An arginine sits among the aromatic side chains of this site, a positive charge in otherwise greasy company, with several glutamates nearby. The target is an acetyltransferase from Eubacteriales, possibly one domain of it, and the binder is a helical minibinder of 74 residues.

Target: MGFIIERLPRNYKEKALILLGEVFTDEQNIPVELHYINEDLKPIWWYAKIDSEIVGIVASWIEKEEWHWGRFAVNKRMRGLGIGKKLAMFSLNEVFNLGAEKISIEARDVTVGILEKFGGKVVGEPINFYKDSITPIVLKKDDFINSLSTNSNGLETNC

Starting binder: HKRDLSEEEVEELVRELSREFAGMGDWKEVFVILLRVMIGLTPDAQERVAERFREVDELAEKIAELVIEQLRSQ

None of these binders has been made or assayed, so every structure and outcome is a prediction.

That arginine is target R71. At the start, binder D26 pairs with it from the loop between helices 1 and 2. Binder helix 2 lies against target L34, I127, F129 and Y130, and helix 4 adds further contacts. Substitutions always refer to the binder, and each mutant is built on and compared with the working design, the best one so far.

## Mutant 1: positions 31 and 70

With F to H at position 31 and Q to H at position 70, the binder is predicted to hold the target far less avidly. Binder F31, on helix 2, rests against target L34, F129 and Y130, and Q70, on helix 4, meets the same tyrosine. The mutant cannot be placed reliably. A polar imidazole plausibly suits this hydrophobic patch less than a phenyl ring, though the substitutions are not separated.

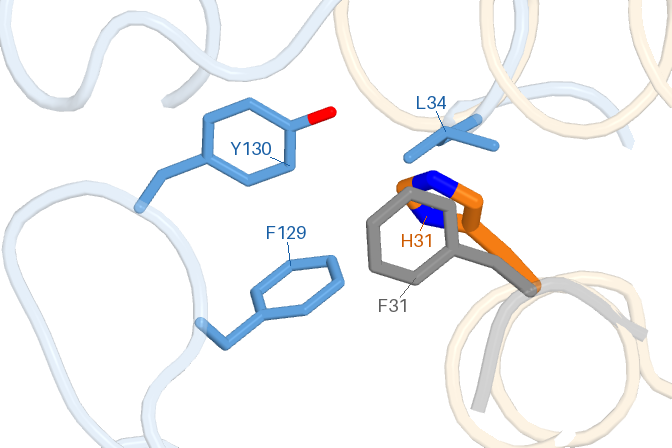
F to H at position 31, overlaid on the earlier pose, with the old side chain gray, the new one orange, and target L34, F129 and Y130 blue. These views use one predicted model apiece and draw its polar contacts as dashes; some don't hold up in repeat predictions, and the text doesn't count them.

## Mutant 2: positions 26 and 28

Consider D to Y at position 26 with K to M at position 28, which together worsen predicted binding. Binder D26 forms the salt bridge to target R71, while K28 lies against target R71, F129 and I134. Both charges are removed, and no dependable pose emerges. Losing the bridge is one likely cost.

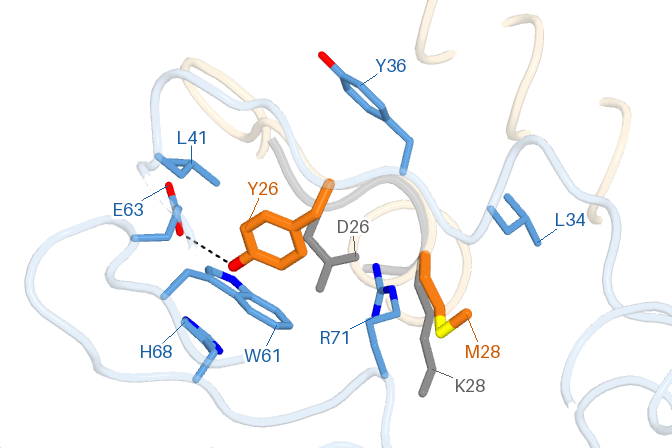
D to Y at position 26 and K to M at position 28, near target L34, W61, E63 and R71.

## Mutant 3: position 28

Taken alone, K to R at position 28 is expected to bind about as tightly as the working design, which stays unchanged. The lysine hydrogen-bonds to the backbone of target E106, and the arginine to that of target L34. Both put a positive charge beside target R71, which may be why little changes.

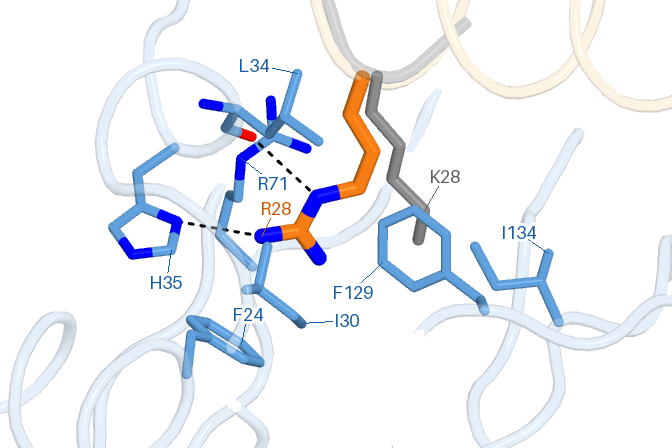
K to R at position 28, with target L34, R71 and F129.

## Mutant 4: position 25

With G to Y at position 25, computed binding is far weaker. This loop glycine hydrogen-bonds through its backbone to target E63 and to the backbone of target N38. The mutant has no trustworthy pose. Glycine permits close approaches and unusual backbone angles, and tyrosine may deny the loop either.

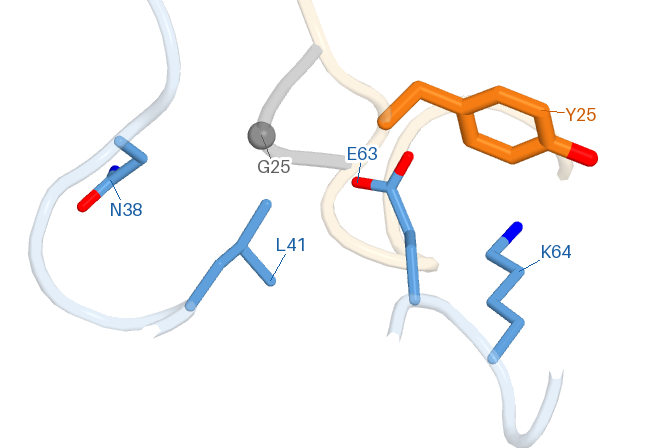
G to Y at position 25, overlaid on the earlier pose beside target N38 and E63.

## Mutant 5: positions 21 and 32

Consider F to L at position 21 with V to I at position 32, which greatly improve predicted binding. On helix 1, binder F21 has no steady partner, whereas L21 grazes target K64. On helix 2, V32 only brushes target I134, whereas the longer I32 settles against target E106. Binder R36 also gains contact with target P136, and binder K28 loses its hydrogen bond to the E106 backbone.

Better filling of the interface may contribute, but these modest changes do not fully explain so large a gain. Both substitutions enter the working design.

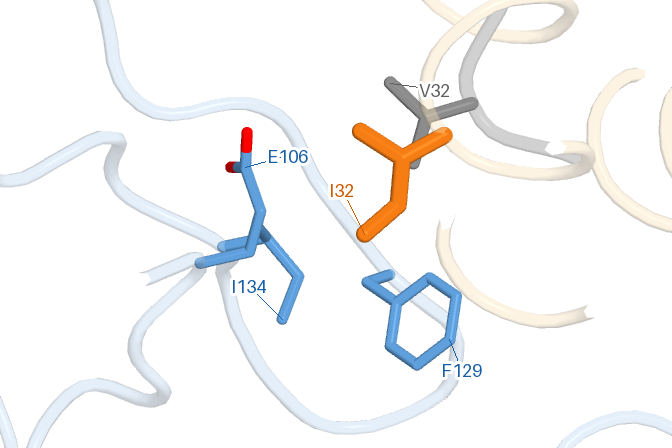
V to I at position 32, with target E106, F129 and I134.

## Mutant 6: position 70

On its own, Q to W at position 70 is predicted to bind far less tightly than the working design. The glutamine leans on target Y130, and with tryptophan the binder finds no convincing placement. An aromatic neighbor does not guarantee stacking, and the indole may simply be too large here.

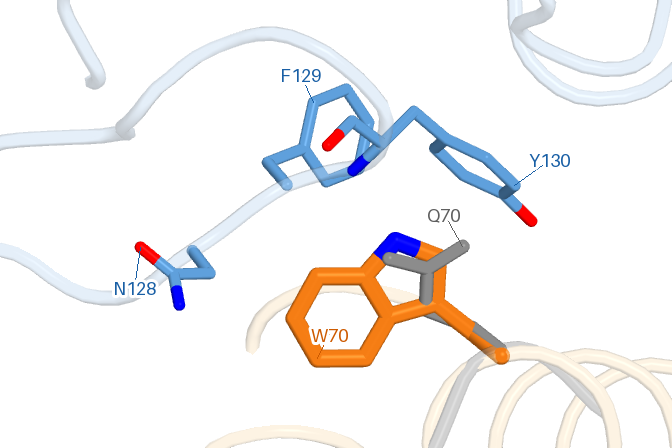
Q to W at position 70, overlaid on the earlier pose near target N128, F129 and Y130.

## Mutant 7: position 26

With D to H at position 26, the binder is expected to bind far less avidly. The histidine touches target I37, L41 and W61 and hydrogen-bonds to W61, but gives up the aspartate's salt bridge to target R71. Binder E29 takes over that pairing, while binder W27 loses its packing and backbone hydrogen bond with target Y36. The aspartate probably holds the loop in a way the new contacts cannot replace.

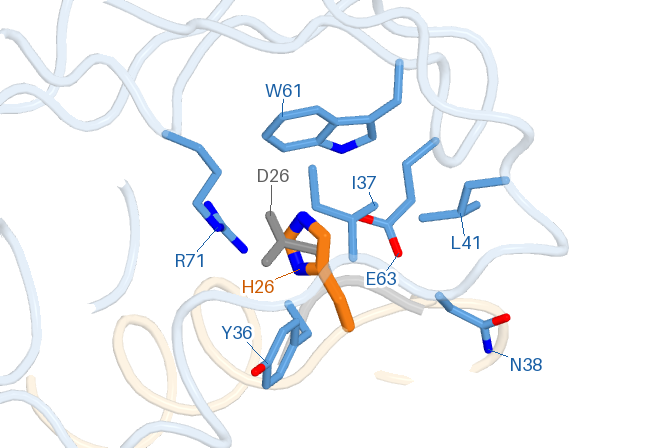
D to H at position 26, among target I37, L41, W61 and R71.

## Mutant 8: position 28

Consider K to M at position 28, which improves modelled binding and joins the working design. Methionine keeps the lysine's contacts with target R71 and F129 and adds target F24 and L34, although binder M24 and R36 let go of target K64 and P136, respectively. A flexible, neutral chain seems to suit this hydrophobic pocket while avoiding repulsion from R71. In hindsight, the tyrosine is the likelier culprit in mutant 2.

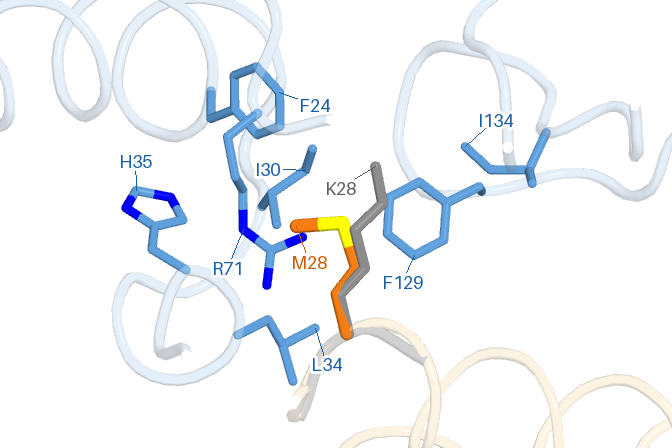
K to M at position 28, among target F24, L34, R71 and F129.

## Mutant 9: position 28

Taken alone, M to W at position 28 gives far looser predicted binding than the working design. Tryptophan still meets target F24, R71 and F129, but trades target L34 for I30. Hydrophobicity is apparently not enough: a rigid double ring probably cannot follow the pocket's shape as methionine does.

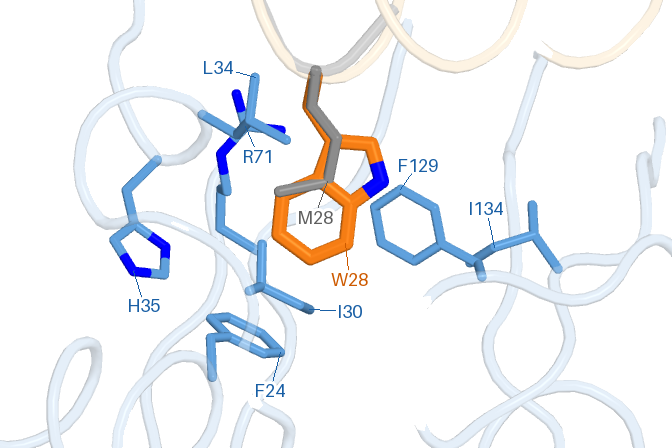
M to W at position 28, among target F24, I30, L34 and F129.

## Mutant 10: positions 29, 32, 36 and 66

With E to L at position 29, I to R at 32, R to F at 36 and L to Y at 66, computed affinity falls sharply. Beforehand, binder E29 sits near target E106, I32 touches target E106 and I134, R36 hydrogen-bonds to the backbone of target E125, and L66 meets target L34. The mutant's pose is too uncertain to read. Burying a charge at 32 or losing the hydrogen bond at 36 could each hurt.

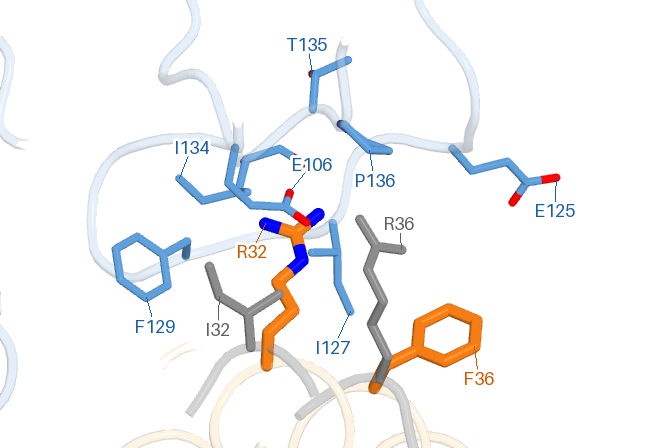
I to R at position 32 and R to F at position 36, overlaid on the earlier pose near target E106, E125, I127 and I134.

## Mutant 11: positions 19 and 39

Consider R to L at position 19 with I to A at position 39, which leave predicted binding about where it is. Either residue at 19 only skims target K64. At 39, on helix 2, alanine keeps just a trace of the isoleucine's contact with target I127, suggesting that this contact is peripheral. Neither substitution is kept.

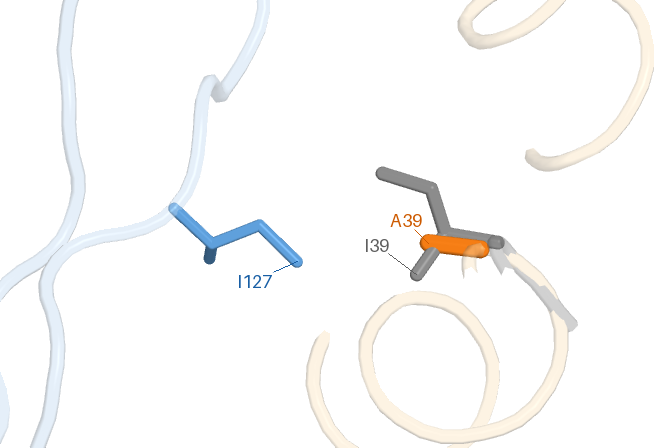
I to A at position 39, beside target I127.

## Mutant 12: positions 26 and 31

Taken together, D to P at position 26 and F to M at position 31 are expected to loosen binding. Proline touches target L41 and W61 but cannot pair with target R71, which turns to binder E29. Binder G25 also loses its backbone bond to target N38. At 31, methionine keeps target F129 and Y130 but misses L34. Either the disturbed loop or the reduced packing could be responsible.

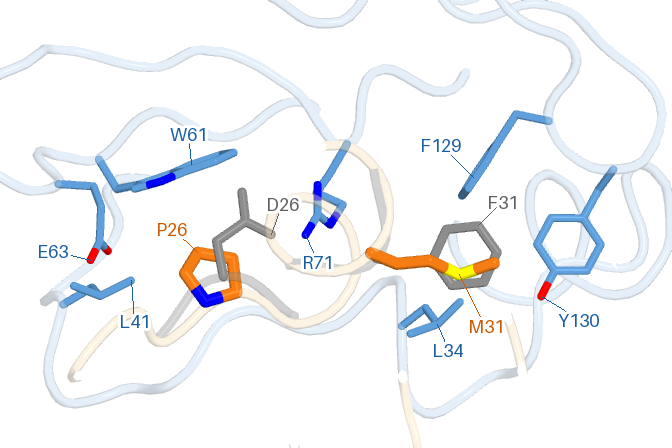
D to P at position 26 and F to M at position 31, with target L34, W61, R71 and F129.

## Mutant 13: positions 24 and 62

With M to V at position 24 and K to L at position 62, the modelled binder holds less avidly. In the loop, valine rests on target E63 as methionine does. On helix 4, leucine drops the lysine's faint contact with target E33, and elsewhere binder I32 slips off target I134. These small differences leave the cause unclear.

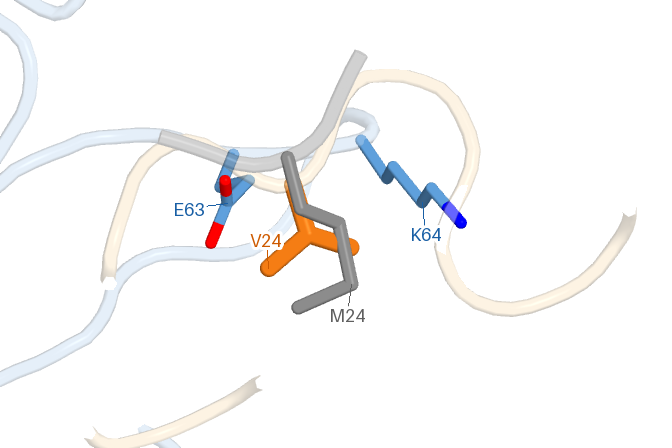
M to V at position 24, beside target E63 and K64.

## Mutant 14: positions 22, 29, 66 and 70

Consider A to S at position 22, E to G at 29, L to I at 66 and Q to H at 70, which together strengthen predicted binding. Binder S22 makes a backbone hydrogen bond to target K64, which alanine hardly reaches. Glycine removes a negative charge near target E106, and I66 preserves the contact with target L34. Histidine keeps the glutamine's contact with target Y130, adds F129, and hydrogen-bonds to the backbone of target N128.

Reduced repulsion and a better fit at 70 are both plausible, but no single substitution can claim the gain. All four pass into the working design.

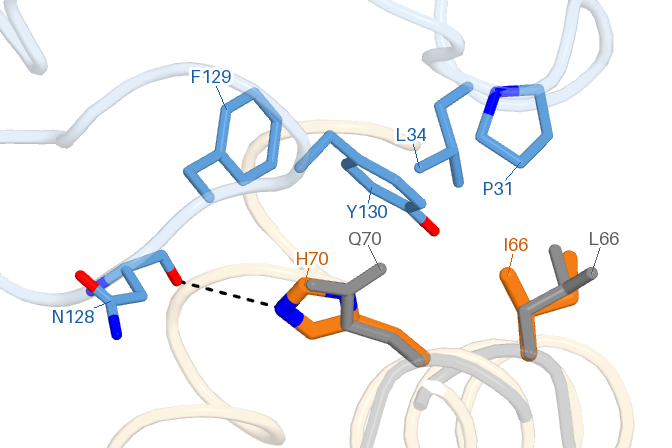
Q to H at position 70 and L to I at position 66, with target L34, N128, F129 and Y130.

## Mutant 15: positions 26 and 32

As a pair, D to Y at position 26 and I to W at position 32 make computed binding far weaker than the working design's. No reliable pose results. Tyrosine cannot reproduce the aspartate's salt bridge to target R71, and tryptophan may crowd the space that isoleucine fills against target E106 and I134.

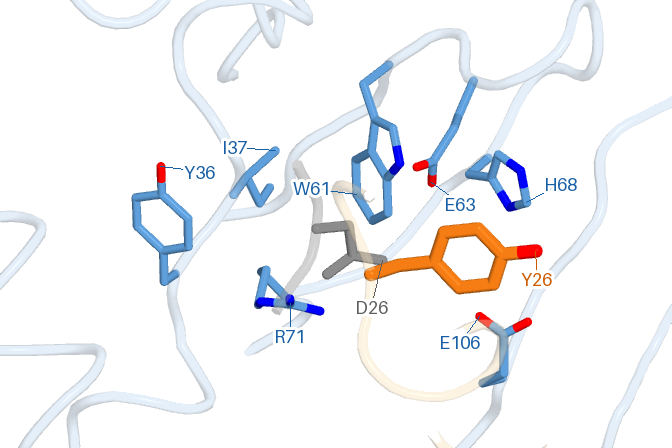
D to Y at position 26, near target W61, E63 and R71.

## Mutant 16: positions 27, 28, 32 and 70

With W to E at position 27, M to Y at 28, I to V at 32 and H to Y at 70, the binder is predicted to bind far less avidly. Binder E27 keeps target Y36 but loses E33, and binder Y28 loses target L34 and H35. Valine retains the isoleucine's partners. Binder Y70 adds hydrogen bonds to the target backbone at F129 and Y130, while binder I66 leaves target L34. A poorly fitting ring at 28 would echo mutant 9, though it is not isolated here.

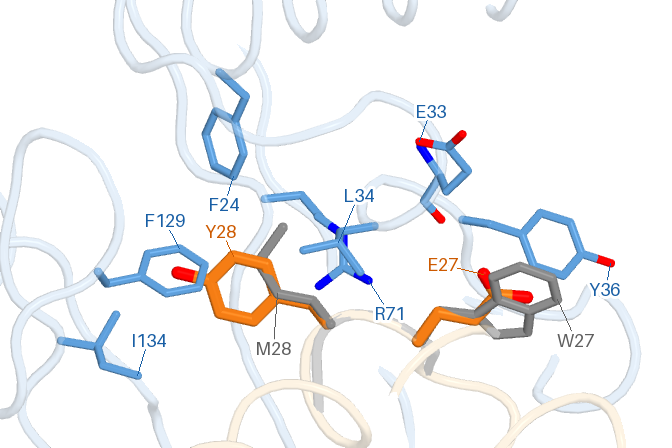
M to Y at position 28 and W to E at position 27, with target F24, E33, L34 and Y36.

## Mutant 17: positions 20, 28, 66 and 73

Consider E to I at position 20, M to F at 28, I to E at 66 and S to K at 73, which greatly worsen modelled binding. The pose shifts. Phenylalanine leaves target F24 and H35 for E106 and I134, and binder E66 exchanges packing against target L34 for a like charge near target E33. Position 20 keeps its backbone bond to target K64, and 73 has no steady partner either way, so suspicion falls on 28 and 66.

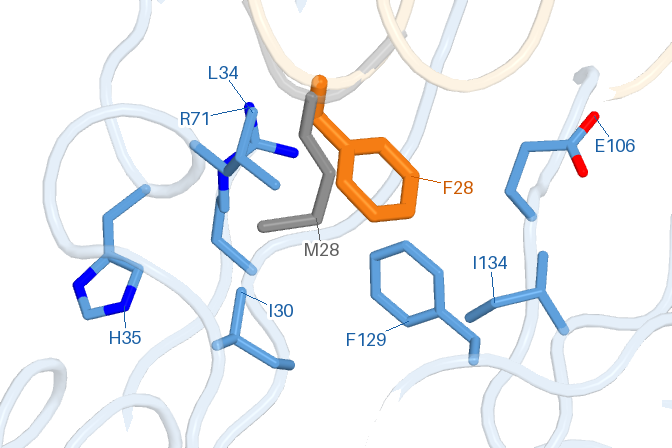
M to F at position 28, among target L34, R71, E106 and F129.

## Mutant 18: positions 22 and 27

Taken together, S to A at position 22 and W to H at position 27 give about the same predicted binding as the working design, and neither is adopted. Alanine keeps the backbone bond to target K64. Histidine keeps the tryptophan's packing and backbone bond with target Y36, touches target L34, and hydrogen-bonds to the backbone of target E33 instead of packing against it. The preserved main-chain bonds may explain the tolerance.

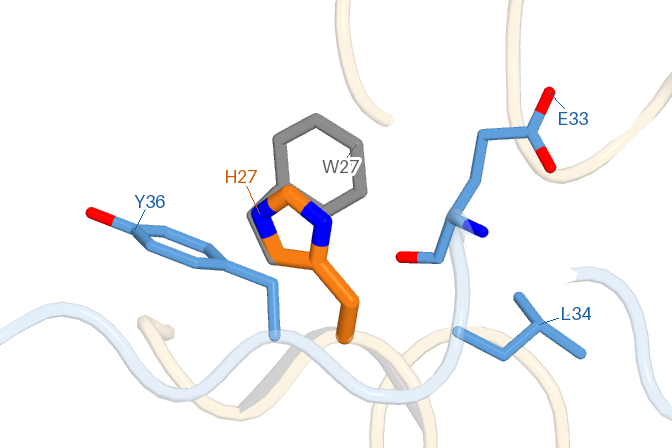
W to H at position 27, with target E33, L34 and Y36.

## What the target wants

The best design is mutant 14, which inherits the substitutions of mutants 5 and 8 and is predicted to bind far better than the start.

Final binder: HKRDLSEEEVEELVRELSRELSGMGDWMGVFIILLRVMIGLTPDAQERVAERFREVDELAEKIAEIVIEHLRSQ

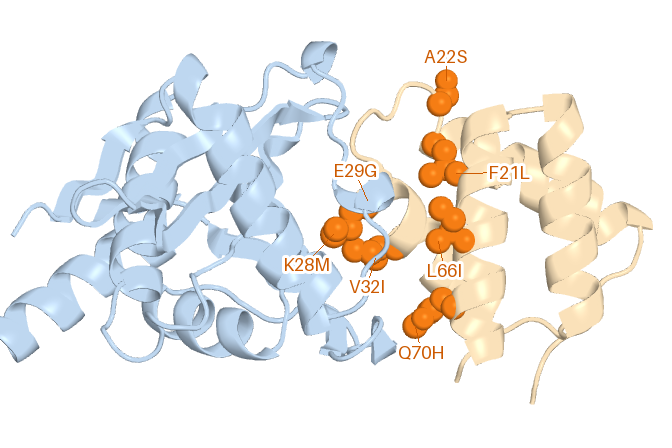
The final complex, with the target pale blue, the binder pale orange, and side chains that differ from the start as orange spheres.

The predictions favor an interface carried by the binder's loop and helix 2. The clearest preferences are glycine at 25 against target N38 and E63, aspartate at 26 to pair with target R71, and flexible, neutral methionine at 28 among target F24, L34 and F129.

Combined substitutions suggest, less firmly, leucine at 21, phenylalanine at 31, isoleucine at 32, an aliphatic residue at 66 against target L34, and histidine at 70 beside target F129 and Y130. Binder positions 19, 22 and 39 appear tolerant, and 27 accepts either tryptophan or histidine.

The predictions argue against bulk at 25, losing the aspartate at 26, aromatic rings at 28 and tryptophan at 70. More tentatively, they disfavor large residues at 32 and acidic side chains facing target E33 or E106.